Student: The target is a DUF1488 domain-containing protein from Noviherbaspirillum, possibly just one domain: MNQPVSTPRLSPEGVAFTVVVDYARHDCLITTQALCKLRAFDSNDPDADIMGIFKAFEANIHGIARRLAAAGVAGSPLVLRPETFTSPRTQ

The starting antibody Fv, with heavy (HC) and light (LC) chains each numbered sequentially, is: VH: EVKLEESGGGLVQPGGSMKLSCVASGFKLSDVETNWVRQSPEKGLDWVAEISNKDDKVVTHYAESVKGRFTISRDDSKNSVYLQMNNLRPEDTGIYYCTPFTPFQDYWGQGTLVTVSA VL: DVVMTQTPLSLPVSLGDQASISCRSSQSLLYSNGDTWLHWFLQKPGQSPKLLIYKVSIRGSGVPERFSGSGSGTDFTLKISRVEAEDLGVYFCSQDNYESLTFGGGTKLEIK

Here is the predicted structure of the unmutated complex.
């Protein structure tokens, strides 16, 4: 049975969204800076809508959030920052 | 459309030098982490070098096997990344790929062949 | 450097079979924030490598659902639920958790 996907919501800090892991709902936030890191190859729209970037990578963002929540990463909301997408090797 | 082209490979004797180029269109190489990765039948995929930015400074890293011999660099005005290779050895033989990485996506050119042989 | 060991080196299959490829790292790939920086690449015949799986289990862009990744710590698995002809090629795992990016030696998926 598929649970309803909550509607992502723009906020001052980025995009708020929800994932479900083991029947538990997790509130999440991906920061604007993290979304901009995901858009690095899209040079055709330098003023790209933050929600547009989120929608373009929505399934991947949900996958990352679900994996972190399943690993027990603390926080409410669970926040995805640029560091979430930057390997420890290059930090 | 994103496009990458590696060039500059060829045949070179041990101890020689060679400079590889990678030209991108459709995005800025200064906005992403770019790696050189080489491939040979003996070693498979073998990471060589990385160039990126941190705090508005160019940051480079090298595989131990190439430190002191290879230099990665970038020319933003030409949207190009280079690999200067000095004191080449037979084990440096392989197809060299320029590969910009972002999360969930990668782009690789077709590669440029470097053969180091007497 | 972190050594990545893949097994098997060659995996002969019939189309429609399930396939399973193992990757082991010489050090734990679990980072302090709970992330695991283990990736999978596929190189089809005559092509450059392409990202298949990001961070253990996240499919790259355009990757079919028949591909799945799992594992933790030092032991990781890539599974293909039903092999198709387009899946043939060499699979590489890699780690991006330590200063050097390192790759496994590859697993060639080929027809029996």
């Amino acid at each position: 049975m598929n649970q309803p996907v909550s509607t992502p919501r723009l906020s001052p800090e980025g995009v708020a969204f929800t994932v479900v892991v083991d029947y538990a709902r997790h509130d999440c936030l991906i920061t604007t800076q993290a979304l901009c890191k995901l858009r690095a190859f899209d040079s055709n729209d330098p003023d790209a809508d933050i929600m547009g970037i989120f929608k373009a990578f929505e399934a991947n963002i949900h996958g990352i959030a679900r994996r972190l929540a399943a690993a027990g990463v603390a926080g409410s909301p669970l926040v995805l920052r640029p560091e979430t997408f930057t390997s420890p090797r290059t930090q | 459309e994103v496009k990458l082209e590696e060039s500059g490979g060829g045949l070179v004797q041990p101890g020689g030098s060679m400079k590889l180029s990678c030209v991108a269109s459709g995005f800025k190489l200064s906005d992403v982490e770019t790696n050189w990765v080489r491939q040979s039948p003996e070693k498979g995929l073998d990471w060589v070098a990385e160039i990126s930015n941190k705090d508005d400074k160019v940051v480079t890293h090298y595989a131990e096997s190439v430190k002191g011999r290879f230099t990665i660099s970038r020319d933003d005005s030409k949207n190009s990344v280079y690999l200067q290779m000095n004191n080449l050895r037979p084990e440096d033989t392989g197809i060299y790929y320029c590969t910009p990485f972002t999360p969930f996506q990668d782009y690789w050119g077709q590669g440029t062949l470097v053969t180091v042989s007497a | 450097d972190v050594v990545m060991t893949q097994t098997p080196l060659s995996l002969p299959v019939s189309l429609g079979d399930q396939a399973s490829i193992s990757c082991r790292s010489s050090q734990s790939l679990l980072y302090s924030n709970g992330d695991t920086w283990l990736h999978w690449f596929l190189q089809k015949p005559g092509q450059s490598p392409k990202l298949l799986i990001y961070k253990v289990s996240i499919r790259g862009s355009g990757v079919p659902e028949r591909f799945s990744g799992s594992g933790s710590g030092t032991d990781f698995t890539l599974k293909i639920s039903r092999v198709e002809a387009e899946d043939l090629g060499v699979y590489f795992c890699s780690q991006d958790n330590y200063e050097s990016l390192t790759f496994g030696g590859g697993t060639k998926l080929e027809i029996k």

Tutor: All structures and binding effects here are predicted rather than measured.

Student: In the first trial, are LC Ile58Leu and LC Asn97Leu tolerated without loss of affinity?

Tutor: Yes, and predicted affinity even improves. LC Leu58 lies against target Asn60, Gly63 and Ile64, as isoleucine did. LC Asn97 only grazed target Pro88 and Arg89, whereas leucine rests on Pro88, plausibly a better match for that nonpolar ring. Neither mutation can be credited alone, and both enter the template.

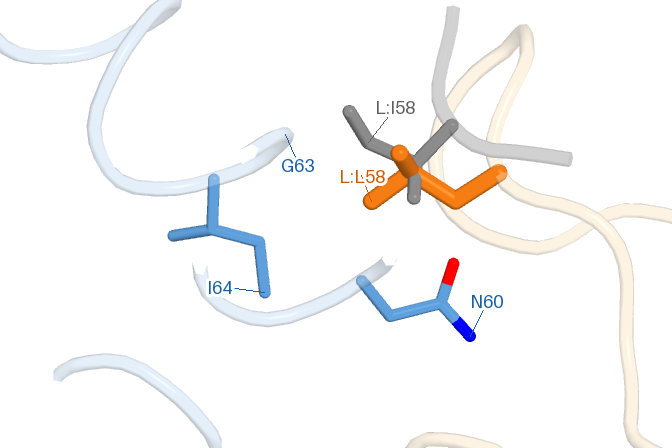
LC Ile58Leu beside target Asn60, Gly63 and Ile64, with the old side chain gray, the new one orange and target residues blue. Only one of the repeated predictions is pictured each time, with dashes for its possible hydrogen bonds; the text goes by what most predictions agree on, which may be fewer bonds.

Student: Is the LC Tyr31Trp variant a stronger binder than the template?

Tutor: No, it is predicted to be equivalent. Either ring sits against target Pro88, so the larger one seems to add little. Tyrosine stays.

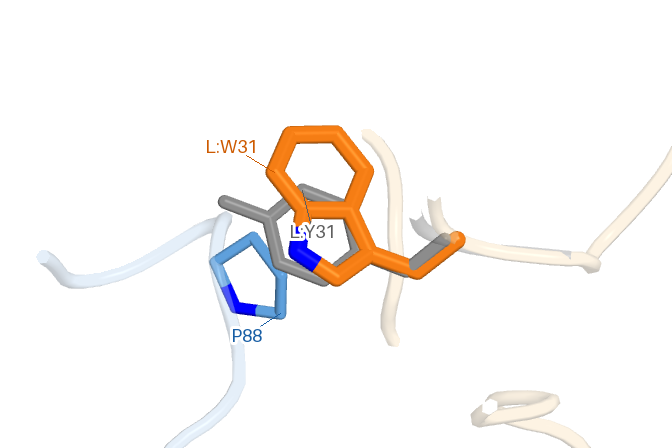
LC Tyr31Trp beside target Pro88.

Student: Does binding get worse or better with HC Asp31Ala and HC Val32Leu?

Tutor: Worse, the predictions say. HC Ala31 loses aspartate's faint contact with target Ala40 and Ser43, while HC Leu32 keeps valine's contact with target Phe41 and adds Ala40. Those contacts don't explain the decline. Neither mutation is kept.

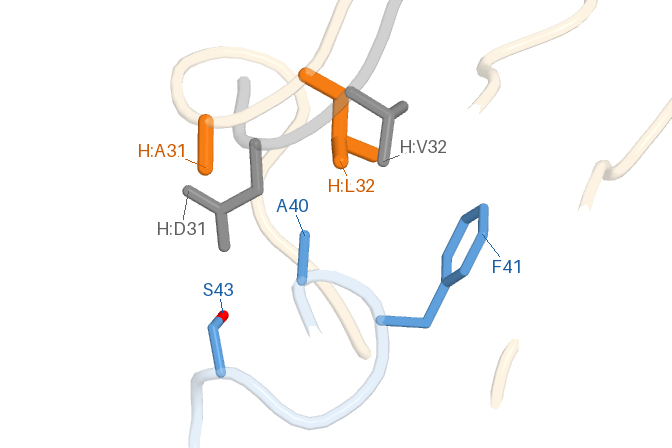
HC Val32Leu and HC Asp31Ala near target Ala40, Phe41 and Ser43.

Student: Is binding diminished in the LC Tyr31Phe variant?

Tutor: No, predicted binding is undiminished, though no better. Phenylalanine covers target Pro88 as tyrosine does, suggesting that the hydroxyl is dispensable. The template stands.

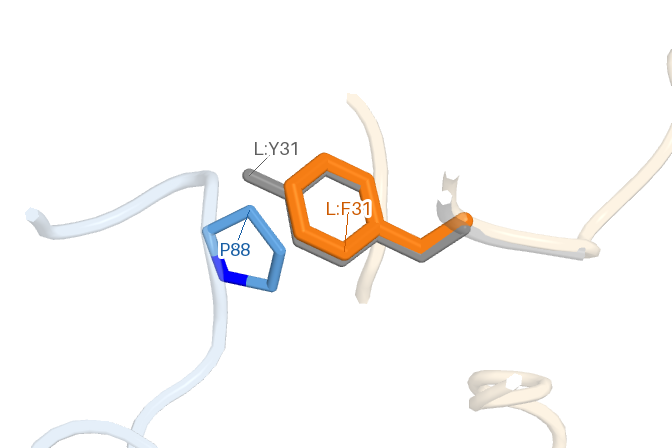
LC Tyr31Phe against target Pro88.

Student: What's the binding outcome of LC Lys55Ile?

Tutor: A predicted improvement. The backbone hydrogen bond with target Arg67 survives, while lysine's bond to the target Thr84 backbone goes. Elsewhere, LC Trp37 gains contact with target Phe85 and LC Asp96 bonds to target Ser87. Removing a positive charge near an arginine may outweigh the lost bond. LC Ile55 joins the template.

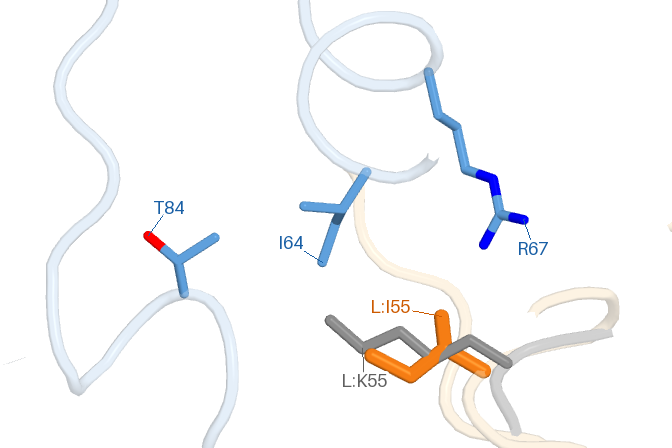
LC Lys55Ile among target Ile64, Arg67 and Thr84.

Student: Are HC Phe27Tyr and HC Glu33Phe tolerated without loss of affinity?

Tutor: Yes, with predicted affinity essentially unchanged. HC position 27 stays against target Phe41. HC position 33 trades a salt bridge with target Arg89 for packing against Thr86 and Thr90, and two LC hydrogen bonds to target Arg67 disappear. Gains and losses may cancel, and the pair is set aside.

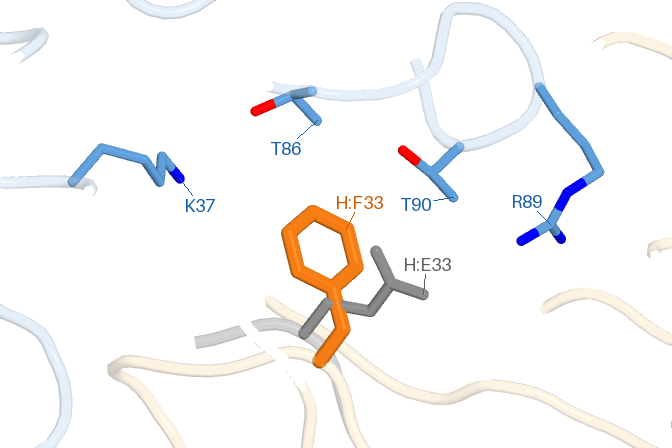
HC Glu33Phe near target Lys37, Thr86, Arg89 and Thr90.

Student: Is the variant with HC Phe104Tyr and LC Tyr54Phe a stronger binder than the template?

Tutor: No, it is predicted to be much weaker. HC Tyr104 still meets target Leu38, Asn60 and Phe85 and bonds to the Asn60 backbone, but loses Phe57. LC Phe54 lacks the hydroxyl that bonded to the target Phe85 backbone. Adding a polar group to a largely hydrophobic patch could be costly, as could losing that bond. The trial cannot separate them, and both are dropped.

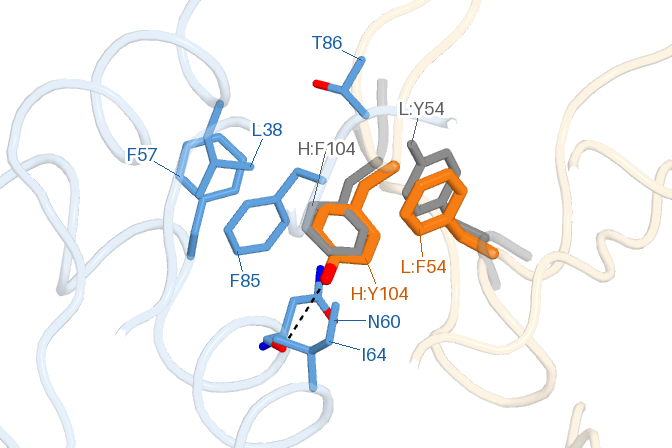
HC Phe104Tyr and LC Tyr54Phe around target Leu38, Phe57, Asn60 and Phe85.

Student: Does binding get worse or better with LC Trp37His and LC Tyr98Asp?

Tutor: Much worse, most likely, going by the predictions. LC Trp37, a framework residue, spans target Phe85 through Pro88, while the smaller histidine reaches only Pro88. LC position 98 merely brushes target Arg89 either way. The LC bonds from position 54 to target Phe85 and from 55 to target Arg67 also vanish. Losing tryptophan's broad surface is the likelier cause, though it isn't isolated. The template keeps both original residues.

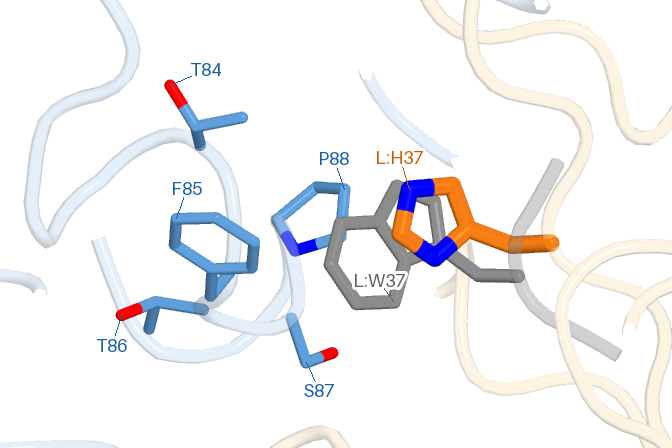
LC Trp37His along target Thr84 through Pro88.

Student: Is binding diminished with LC Ile55Val and LC Leu101Gln?

Tutor: No, predicted binding is enhanced. LC Val55 preserves the backbone bond with target Arg67. LC Gln101 hardly reaches target Arg89, which leucine leaned on, and LC Asp96 loses a bond to target Ser87. The contacts don't account for the gain or show which mutation supplies it. Both are carried forward.

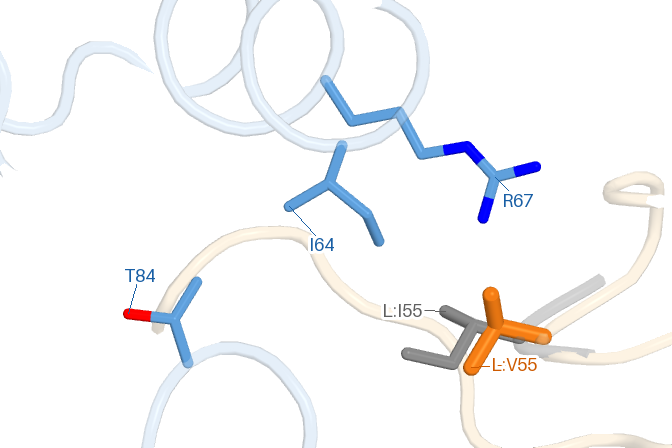
LC Ile55Val near target Ile64, Arg67 and Thr84.

Student: What's the binding outcome of HC Thr102Gly?

Tutor: No meaningful shift is predicted. Glycine gives up most of threonine's contact with target Phe41, while LC Gln101 settles against target Arg89. Several other HC residues surround Phe41, perhaps making this contact expendable. Threonine remains.

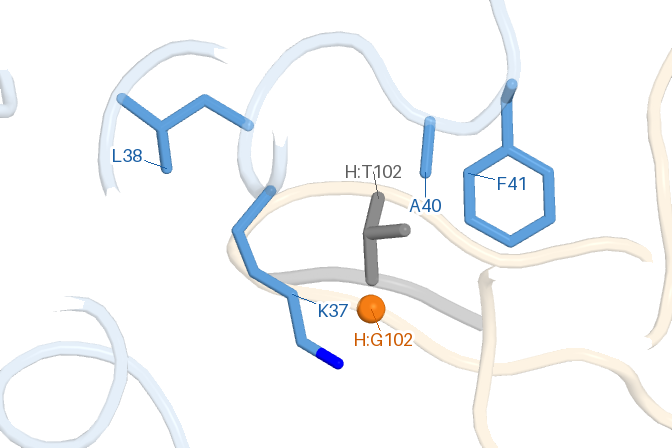
HC Thr102Gly near target Lys37, Leu38, Ala40 and Phe41.

Student: Is HC Asp31Ala on its own tolerated without loss of affinity?

Tutor: Yes, computed affinity holds steady. Both residues only skim target Ala40. That points to HC Val32Leu as the earlier pair's problem, although the template has since changed. Aspartate is retained.

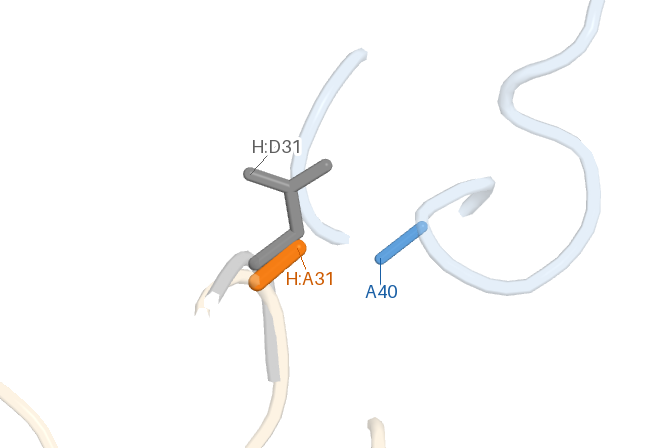
HC Asp31Ala beside target Ala40.

Student: Is LC Tyr31Phe, made on the current template, a stronger binder?

Tutor: No, it is again modelled as equivalent and isn't adopted. The contact with target Pro88 persists, and all three aromatic residues tried here seem to serve equally.

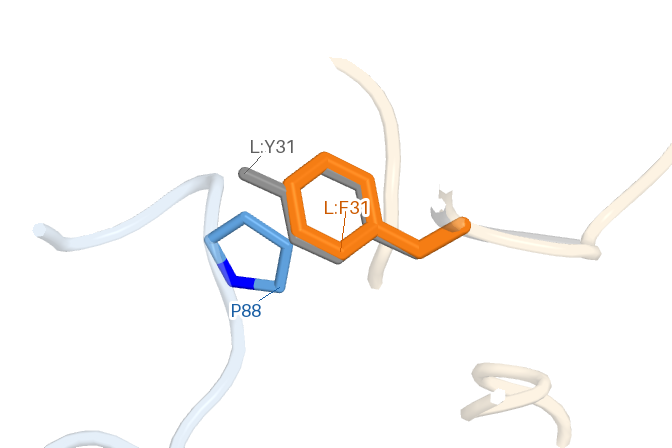
LC Tyr31Phe next to target Pro88.

Student: Does binding get worse or better with HC Phe104Gly?

Tutor: Far worse, by prediction. This phenylalanine in the third HC loop nestles against target Leu38, Phe57, Asn60 and Phe85, and glycine holds none of them. LC Trp37 also loses target Phe85, and LC Arg59 its backbone bond with target Asn60. As a lone mutation, this suggests that the ring anchors its neighborhood. Phenylalanine stays.

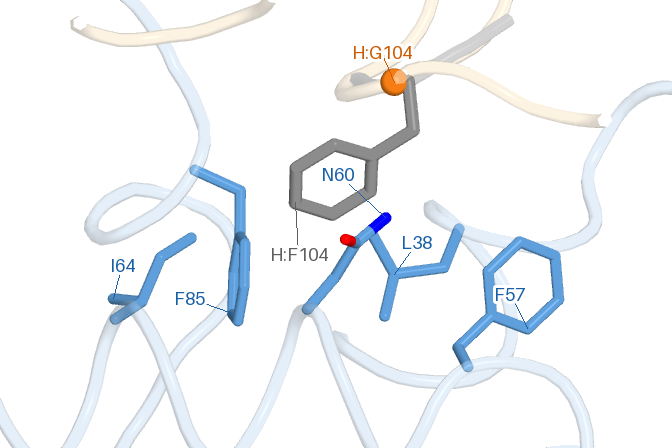
HC Phe104Gly among target Leu38, Phe57, Asn60, Ile64 and Phe85.

Student: Is binding diminished in the HC Thr102Phe variant?

Tutor: Yes, predicted binding falls sharply. The ring touches target Ala40 as well as Phe41, but neighboring HC Pro103 loses target Thr86. Since glycine is tolerated here, the likely trouble is bulk displacing the loop. The mutation is discarded.

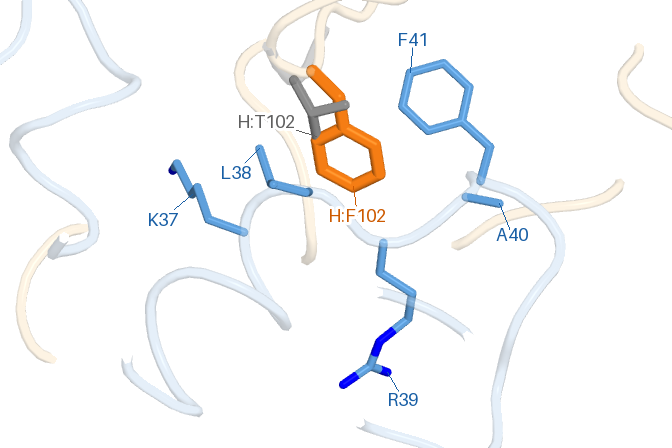
HC Thr102Phe beside target Lys37 through Phe41.

Student: What's the binding outcome of LC Val55Lys with LC Leu58Ile?

Tutor: A predicted reduction. Both restore starting residues. LC Lys55 regains its bond to the target Thr84 backbone, and LC Ile58 adds target Gly63 and Arg67 to leucine's contacts with Asn60 and Ile64. Despite those additions, the result fits the idea that lysine is unwelcome near Arg67, though LC position 58 may contribute. The template is unchanged.

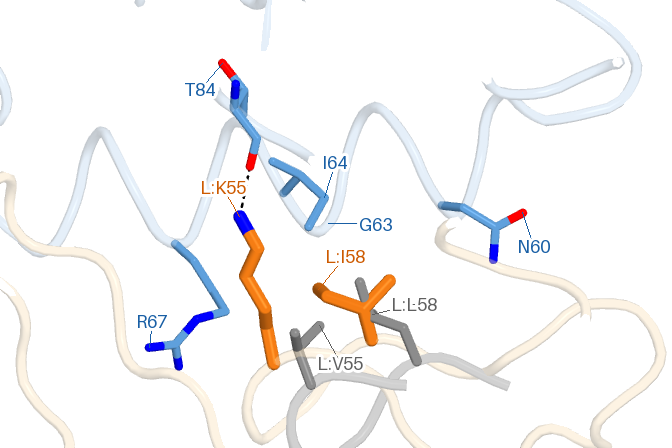
LC Leu58Ile and LC Val55Lys near target Asn60, Gly63, Ile64, Arg67 and Thr84.

Student: Which design is best overall?

Tutor: The one carrying LC Lys55Val, Ile58Leu, Asn97Leu and Leu101Gln, with HC unchanged. It is predicted to bind far better than the start, with a confidently modelled interface.

Its sequence is: VH: EVKLEESGGGLVQPGGSMKLSCVASGFKLSDVETNWVRQSPEKGLDWVAEISNKDDKVVTHYAESVKGRFTISRDDSKNSVYLQMNNLRPEDTGIYYCTPFTPFQDYWGQGTLVTVSA VL: DVVMTQTPLSLPVSLGDQASISCRSSQSLLYSNGDTWLHWFLQKPGQSPKLLIYVVSLRGSGVPERFSGSGSGTDFTLKISRVEAEDLGVYFCSQDLYESQTFGGGTKLEIK

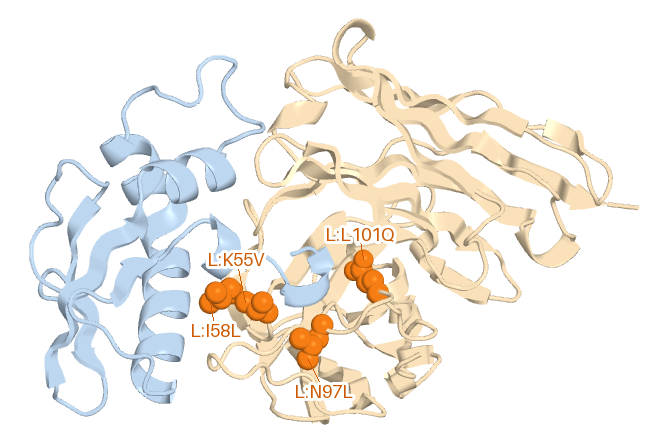
The final complex, with target pale blue, binder pale orange and side chains that differ from the start as orange spheres.

Student: So what does this target want from a binder?

Tutor: The predictions favor phenylalanine at HC 104, against target Leu38, Phe57 and Phe85, and a broad ring like LC Trp37 along target Phe85 to Pro88. Pro88 also accepts an aromatic at LC 31 and leucine at LC 97. Around target Phe41, they favor keeping HC 102 small and probably valine at HC 32.

Near target Arg67, they favor valine or isoleucine over lysine at LC 55, with leucine at LC 58 against target Ile64. The best model also keeps LC Tyr54 bonded to the target Phe85 backbone, and the acidic HC Glu50 and LC Asp96 paired with target Arg89, though those two are untested.

They argue against stripping the ring from HC 104, adding bulk at HC 102 and, less certainly, shrinking LC 37 or removing the LC 54 hydroxyl. Extra contacts alone don't ensure better predicted binding.